# Mutations at the interface of a nanobody and bacterial acylphosphatase

The surface of bacterial acylphosphatase covered by this nanobody (VHH) comprised two helices and their neighbouring loops. The helices presented a mixture of hydrophobic and charged side chains, while the glycine-containing loops left stretches of backbone accessible.

Target sequence: MCRLIAIVRGRVQGVGYRMFVLEHAQRLGLTGYVRNLPDGEVEVVAEGREEALQSLLTYLHRGPLGAIVREVETYWSEPTGAFDRFFIAR

Starting nanobody: QLQLVESGGGLVQAGGSLRLSCTASGSTFQMGWFRQGPGKEREFVAVIFVGSGATYYVDSVKGRFTISRDNAKNTLYLQMNSLKSEDTAVYYCAARGPGGEPIDYWGKGTRVTVSS

Modelled complex:
């Protein structure tokens, strides 16, 4: 069990990025959240099995059909156990 | 082996309307429309998520274009109203497959020409 924090930069807001992340994270059995940041970035915090988190990271680099993903900055840590589902946060 | 077949392109006068269709041969996670105008890179137009029905548009078409999907026919639509000459482009249907593999599928395109 691991924790992944990702900051996604590019044309990633207003293109369905958060919905894209939600649907893939739920299919992968991950918990956590995705939210828009004020600077136009997207923050993803996910916890689960390392294999599932690596798969999510691959999706984060691709993004939905309307996105241009310029950069995915990642940070790995111990899981907190704070989440019982994956959701879109404010 | 997802196949996408577009139709509905043609010549239309500025201010007119046109409806594009795209039939998918199988299940999709997400479908959308892109376009490539003369001498330009392919650009995002609109996308719909098959499960939730959520839609997103490029700013230049908001209020004029509507993306929708007929679940029974597995067919994606783009209703284009108040067409402008700058909407002239080849329009491509695009899709993401439903599985865990992030594979993009593209149609051959349908040409839309908006005359002034």
């Amino acid at each position: 069990m691991c924790r992944l924090i990702a900051i996604v930069r590019g044309r990633v807001q207003g293109v369905g990025y958060r919905m894209f992340v939600l649907e893939h994270a739920q299919r992968l059995g991950l918990t956590g959240y995705v939210r828009n940041l004020p600077d136009g970035e997207v923050e993803v915090v996910a916890e689960g099995r390392e294999e599932a988190l690596q798969s999510l990271l691959t999706y984060l680099h691709r993004g939905p059909l309307g996105a241009i993903v310029r950069e995915v900055e990642t940070y790995w840590s111990e899981p907190t156990g704070a989440f019982d589902r994956f959701f879109i946060a404010r | 082996q997802l196949q996408l077949v577009e139709s509905g392109g043609g010549l239309v006068q500025a201010g007119g309307s046109l409806r594009l269709s795209c039939t998918a041969s199988g299940s999709t996670f997400q479908m959308g429309w892109f376009r490539q105008g003369p001498g330009k890179e392919r650009e995002f137009v609109a996308v719909i998520f098959v499960g939730s029905g959520a839609t997103y548009y490029v700013d230049s078409v908001k209020g004029r274009f509507t993306i929708s999907r007929d679940n029974a026919k597995n067919t994606l639509y783009l209703q284009m109203n108040s067409l402008k000459s700058e909407d002239t482009a080849v329009y491509y249907c695009a899709a993401r497959g439903p599985g865990g593999e992030p594979i993009d599928y593209w149609g051959k395109g349908t040409r839309v020409t908006v005359s002034s």

Residues are numbered sequentially along each chain, not by an antibody convention. On the target, the first helix carried M19, F20, E23 and H24 and followed a loop containing V15 and G16. The second carried S55, T58, Y59 and R62 and led into the loop from G63 to G66.

All structures and binding outcomes here were computational predictions of the interface, and none was tested by experiment. Each variant was made from the running best, initially the starting nanobody, and compared with it.

## 1. S52N and P102W

Binder S52 lay at the fringe of target M19 and E23, and P102 made a backbone hydrogen bond to target R62. With both mutated, predicted affinity was essentially unchanged, and the pair was not kept. N52 hydrogen-bonded to E23, while W102 retained the backbone bond and lay against target F20, Y59 and R62. The added contacts brought no evident advantage.

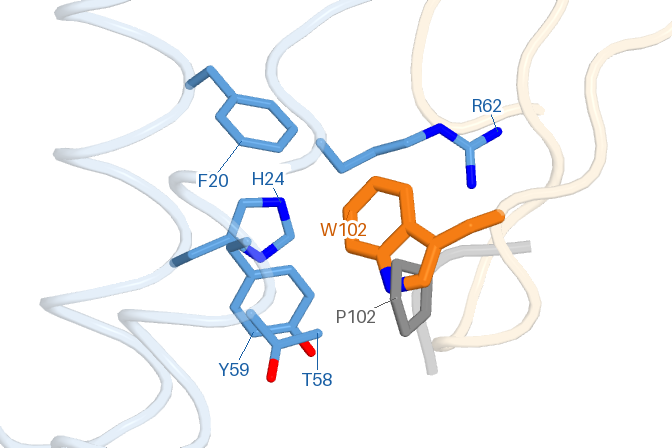
P102W, with the old side chain in gray, the new one in orange and target F20, H24, T58, Y59 and R62 in blue. The close-ups each come from a single predicted structure, whose polar contacts are dashed; a bond that most other predictions lack is treated as absent in the text.

## 2. D104R

This mutation reversed the charge of binder D104, which formed a salt bridge with target R62. The variant scored below the running best and could not be placed reliably on the target. In this design, where binder R96 already sat near R62, replacing the acid with another arginine probably concentrated too much positive charge.

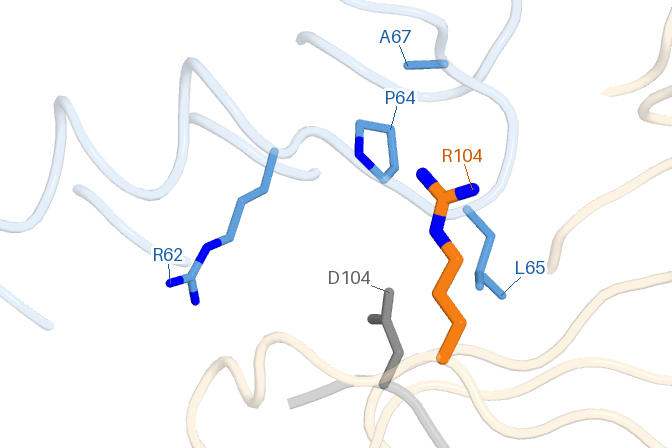
D104R beside target R62, P64, L65 and A67.

## 3. M31L and A95I

Binder M31 and A95 each only grazed target L65. Mutating them was predicted to diminish binding. No dependable complex emerged, and such marginal starting contacts do not explain the loss, although branched side chains may have disturbed the nanobody's own packing.

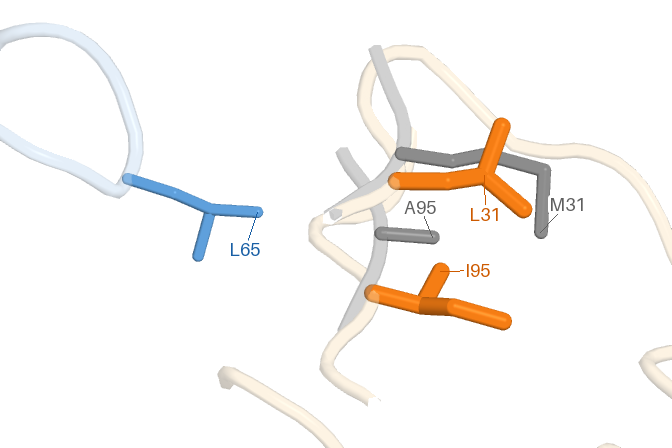
M31L and A95I near target L65.

## 4. F29Y, Q30E and R96Q

Binder F29 rested on target F20, E23 and H24, while Q30 contacted target P64 and L65 and hydrogen-bonded to the L65 backbone. Binder R96 touched L65 and bonded to the target's G63 backbone, close to the like-charged R62. The triple mutant scored level with the running best and was set aside.

E30 reproduced the glutamine's contacts and Q96 kept the G63 bond without the repulsion, but Y29 lost F20. A gain and a loss may have cancelled.

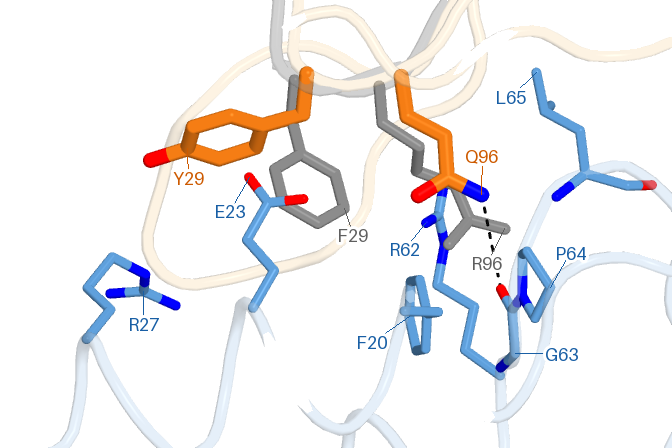
R96Q and F29Y among target F20, E23, R62, G63 and L65.

## 5. F49W, A94N and P102W

Binder F49 covered target G16, M19 and F20, A94 touched target L65, and the P102 backbone bonded to target R62. Predicted affinity fell, and the binding geometry became uncertain. Because W102 had been tolerated in variant 1, the likelier causes were the larger ring at 49 or a polar amide against L65.

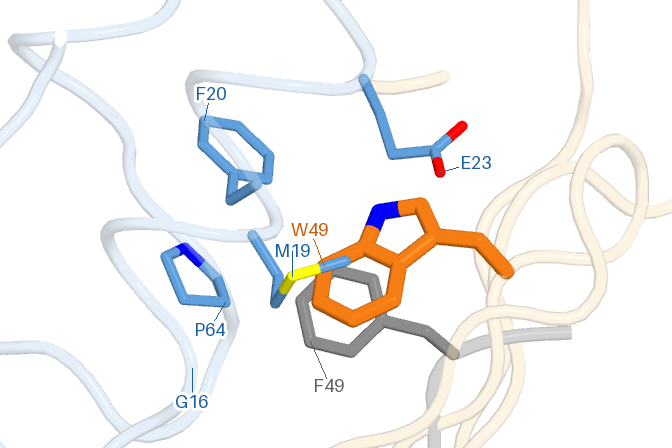
F49W with target G16, M19, F20, E23 and P64.

## 6. F29Y and Q30W

These mutations altered binder F29, on the target's first helix, and Q30, which bonded to the target's L65 backbone. The variant scored below the running best, with no trustworthy placement. Y29 had already appeared without a net penalty, suggesting that tryptophan was too bulky to take glutamine's place against the loop.

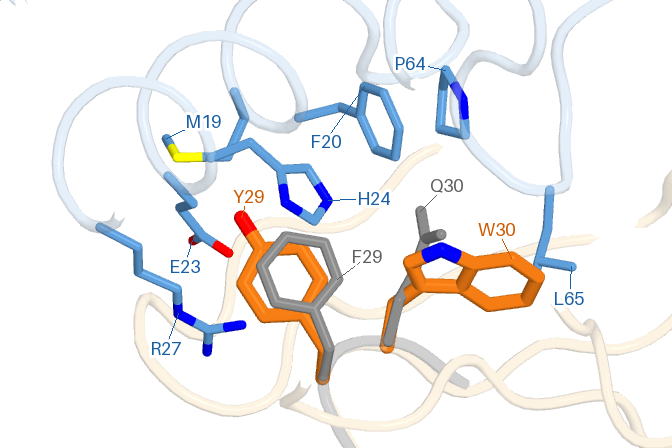
F29Y and Q30W laid onto the earlier design's pose, with target F20, E23, H24, P64 and L65.

## 7. F49L and R96M

Binder F49 lay across target G16, M19 and F20, and R96 bonded to target G63 beside R62. Their replacement left predicted binding about the same and was not retained. L49 contacted target M19 and E23, and M96 met F20, R62 and L65. The G63 bond disappeared, as did the backbone bond from binder P102 to R62, perhaps offsetting the relief of charge repulsion.

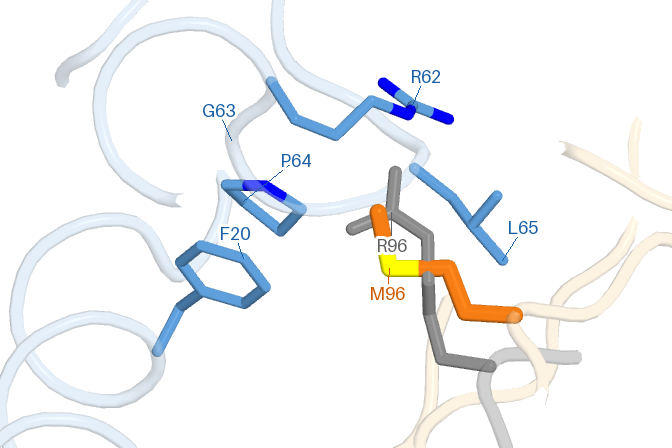
R96M with target F20, R62, G63, P64 and L65.

## 8. F29Y, F49Y and R96Q

Binder F29 and F49 both touched target F20, while R96 contacted target G63 and L65. This combination scored on a par with the starting design, which remained the running best.

Y29 hydrogen-bonded to target E23 and H24, Y49 to the target's G16 backbone, and Q96 to the G63 backbone. Binder D104 also gained contact with L65. New hydrogen bonds must repay the cost of displacing water, which may be why these yielded no net gain.

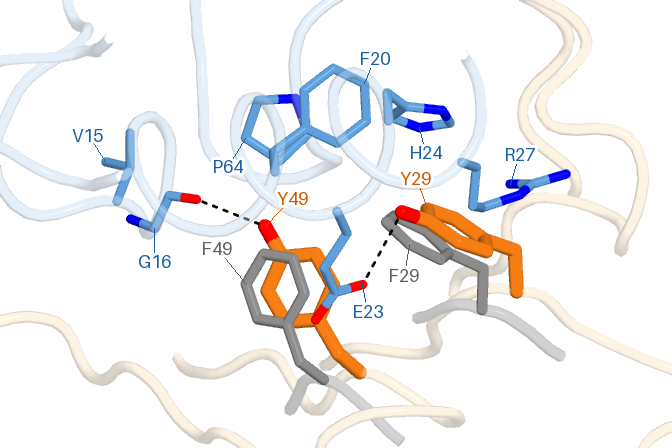
F49Y and F29Y facing target G16, F20, E23 and H24.

## 9. F29D and A94W

Binder F29 sat against target F20, E23 and H24, and the small A94 against target L65. Predicted affinity fell steeply, leaving no credible arrangement of the two chains. Aspartate would strip away an aromatic contact and put an acid near E23, while tryptophan could crowd L65. Either might have been responsible.

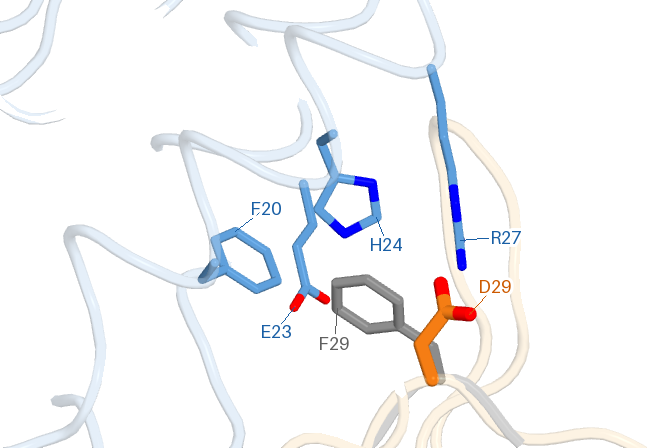
F29D laid onto the earlier design's pose, with target F20, E23, H24 and R27.

## 10. A54S and R96Q

Binder A54 touched target M19, and R96 reached target G63 and L65 with its charge close to R62. The variant scored above the running best, and both mutations were carried forward.

S54 still touched M19. Q96 preserved the G63 backbone bond and contacted target P64 and L65, and binder D104 now met L65 too. Removing repulsion while keeping the bond was a plausible benefit. However, R96Q was never tested alone and had appeared in two neutral variants, so S54 may have contributed.

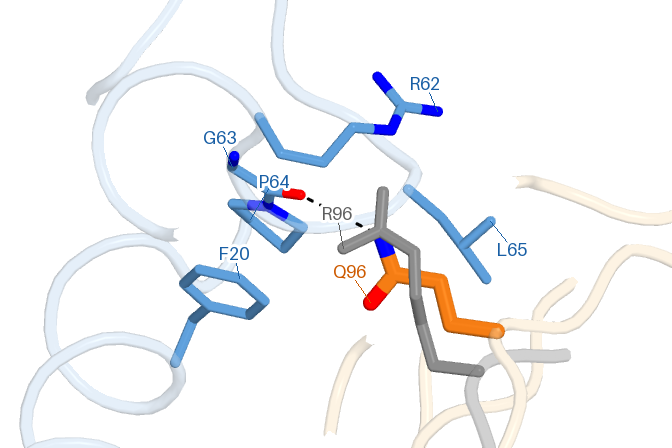
R96Q beside target F20, R62, G63, P64 and L65.

## 11. Y56A, Q96H and G100L

In the running best, binder Y56 lay against target G16 and M19, Q96 bonded to target G63, and G100 skirted target H24, R27 and Y59. Together, the three mutations were predicted to diminish binding.

H96 hydrogen-bonded to target R62 instead of G63, and L100 reached Y59, but A56 scarcely met G16, and binder P102 lost its backbone bond to R62. Losing the aromatic ring and the backbone bonds probably outweighed the additions.

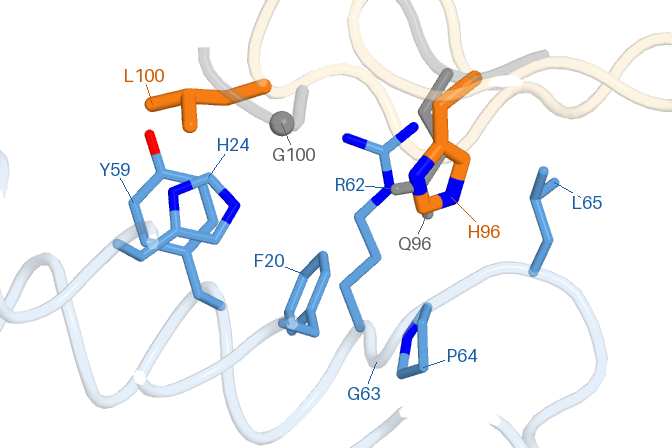
Q96H and G100L with target Y59, R62, G63, P64 and L65.

## 12. Q96F

Binder Q96 hydrogen-bonded to the target's G63 backbone and nestled against P64 and L65. With phenylalanine there, the design scored far below the running best, and its contacts could not be assigned reliably. Methionine had forfeited the same bond in variant 7 without a net penalty, so the rigid ring's bulk was probably part of the problem.

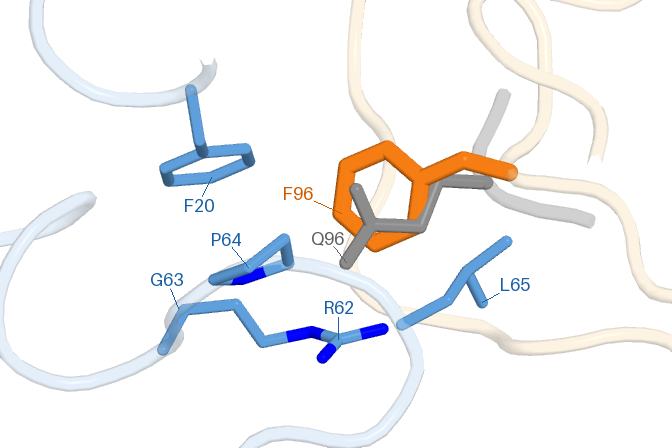
Q96F near target F20, R62, G63, P64 and L65.

## 13. Q30E, A95L and G100L

Binder Q30 engaged target P64 and L65, whereas A95 only brushed L65 and G100 made glancing contact with the target's helices. Predicted affinity rose, and this variant became the running best.

E30 kept the L65 backbone bond, L95 remained peripheral, and L100 settled against target S55, T58 and Y59. Elsewhere, binder E41 gained a salt bridge with target R11, while binder F49 and S54 lost their respective contacts with target G16 and M19. The leucine's coverage of the second helix offered a likely explanation, though no mutation was isolated.

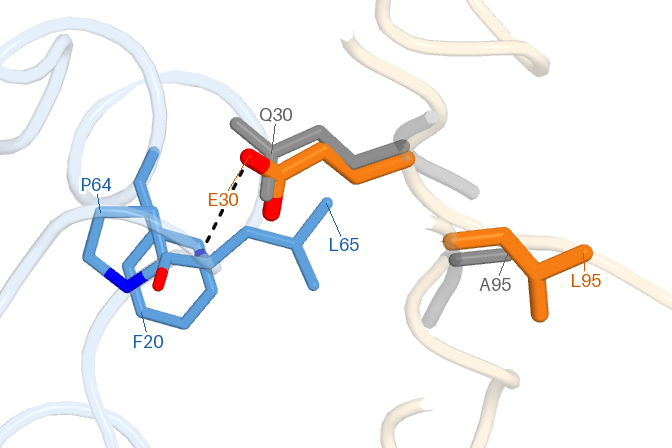
Q30E and A95L with target F20, P64 and L65.

## 14. E30K and L100I

Binder E30 bonded to the target's L65 backbone, and L100 lay along target S55, T58 and Y59. The double mutation was predicted to diminish binding sharply, and no reliable complex was obtained. Lysine cannot accept a backbone hydrogen bond as glutamate and glutamine can, although isoleucine's different branching may also have mattered.

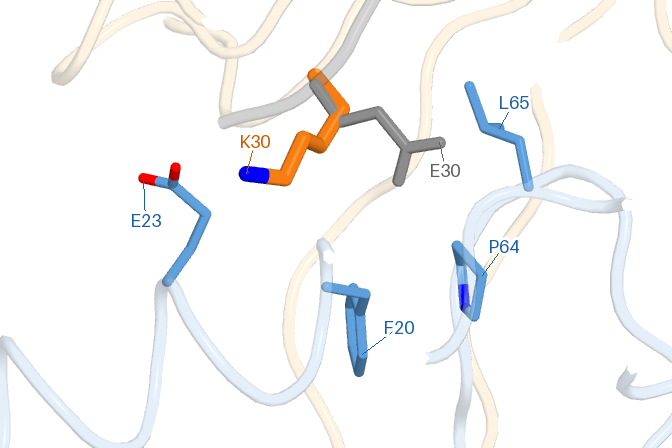
E30K laid onto the earlier design's pose, with target F20, E23, P64 and L65.

## 15. E30R

Here binder E30, which contacted target P64 and bonded to the L65 backbone, was mutated alone. The result scored far below the running best, with its orientation on the target unresolved. Alongside the tryptophan and lysine variants, this suggested that position 30 needed a moderately sized hydrogen-bond acceptor.

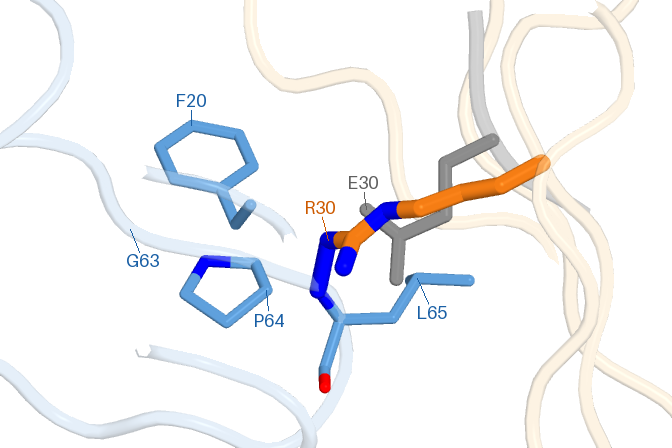
E30R beside target F20, G63, P64 and L65.

## 16. D104R

Binder D104 still formed its salt bridge with target R62 and also touched L65. Reversing its charge was predicted to boost binding greatly, and the mutation was carried forward. R104 hydrogen-bonded to the target's G63 backbone, and binder L100 gained a backbone bond to R62.

The same mutation had scored below the running best in variant 2. Since then, the binder had lost R96 and acquired E30, among other changes, which plausibly made a positive charge easier to accommodate beside this loop.

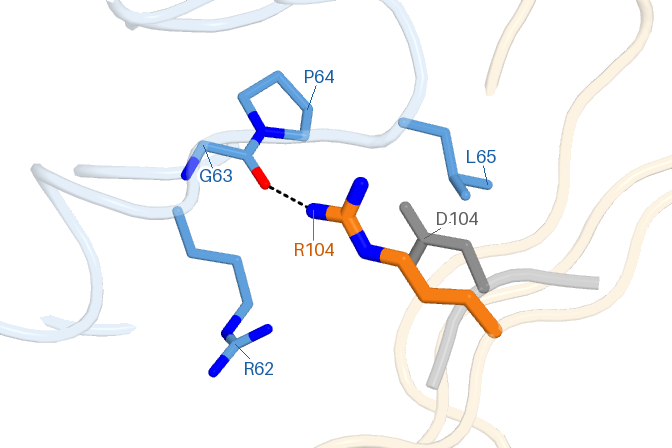
D104R with target R62, G63, P64 and L65.

## 17. R104Y

Tyrosine replaced binder R104, a hydrogen-bond partner of the target's G63 backbone. Predicted affinity fell markedly, and the variant could not be positioned with any certainty. A stiff, neutral ring probably could not reproduce the reach and hydrogen-bond geometry of arginine.

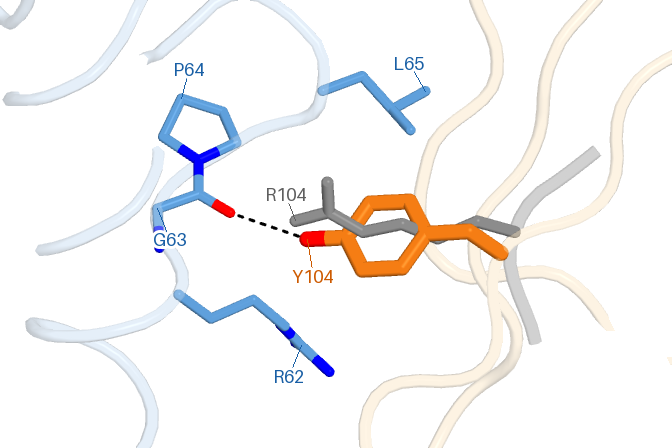
R104Y near target R62, G63, P64 and L65.

## The final design and the target's preferences

The best design overall was variant 16, which carried Q30E, A54S, A95L, R96Q, G100L and D104R. It scored far above the starting nanobody, and its interface was modelled with confidence.

Final sequence: QLQLVESGGGLVQAGGSLRLSCTASGSTFEMGWFRQGPGKEREFVAVIFVGSGSTYYVDSVKGRFTISRDNAKNTLYLQMNSLKSEDTAVYYCALQGPGLEPIRYWGKGTRVTVSS

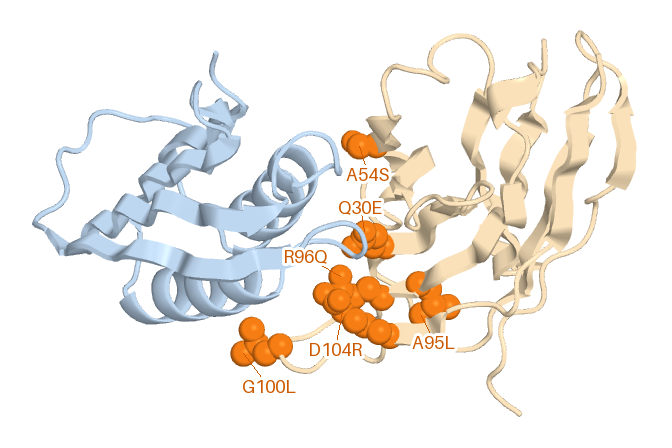
The whole final complex, with the target in pale blue, the binder in pale orange and side chains that differ from the start as orange spheres.

The predictions favored a binder that hydrogen-bonded to the backbone of the target's G63 to G66 loop while surrounding L65. On the binder, this meant an acceptor such as glutamate at 30, glutamine at 96 and, in that setting, arginine at 104, with F34 and a small A94 against the leucine. Hydrophobic side chains covered the flanks: binder F29 and F49 on the first helix, F44 and Y56 on the preceding loop, and L100 and P102 on the second helix. Binder S52 added a hydrogen bond to target E23.

The clearest things to avoid were arginine at binder position 30, phenylalanine at 96 and tyrosine at 104. Combined mutations also cast doubt on lysine or tryptophan at 30, an acid at 29, larger residues at 94 and removal of the ring at 56. Extra contacts alone did not ensure higher predicted affinity, and near target R62 the predictions favored a single binder arginine, at 104, with a neutral hydrogen-bond donor at 96.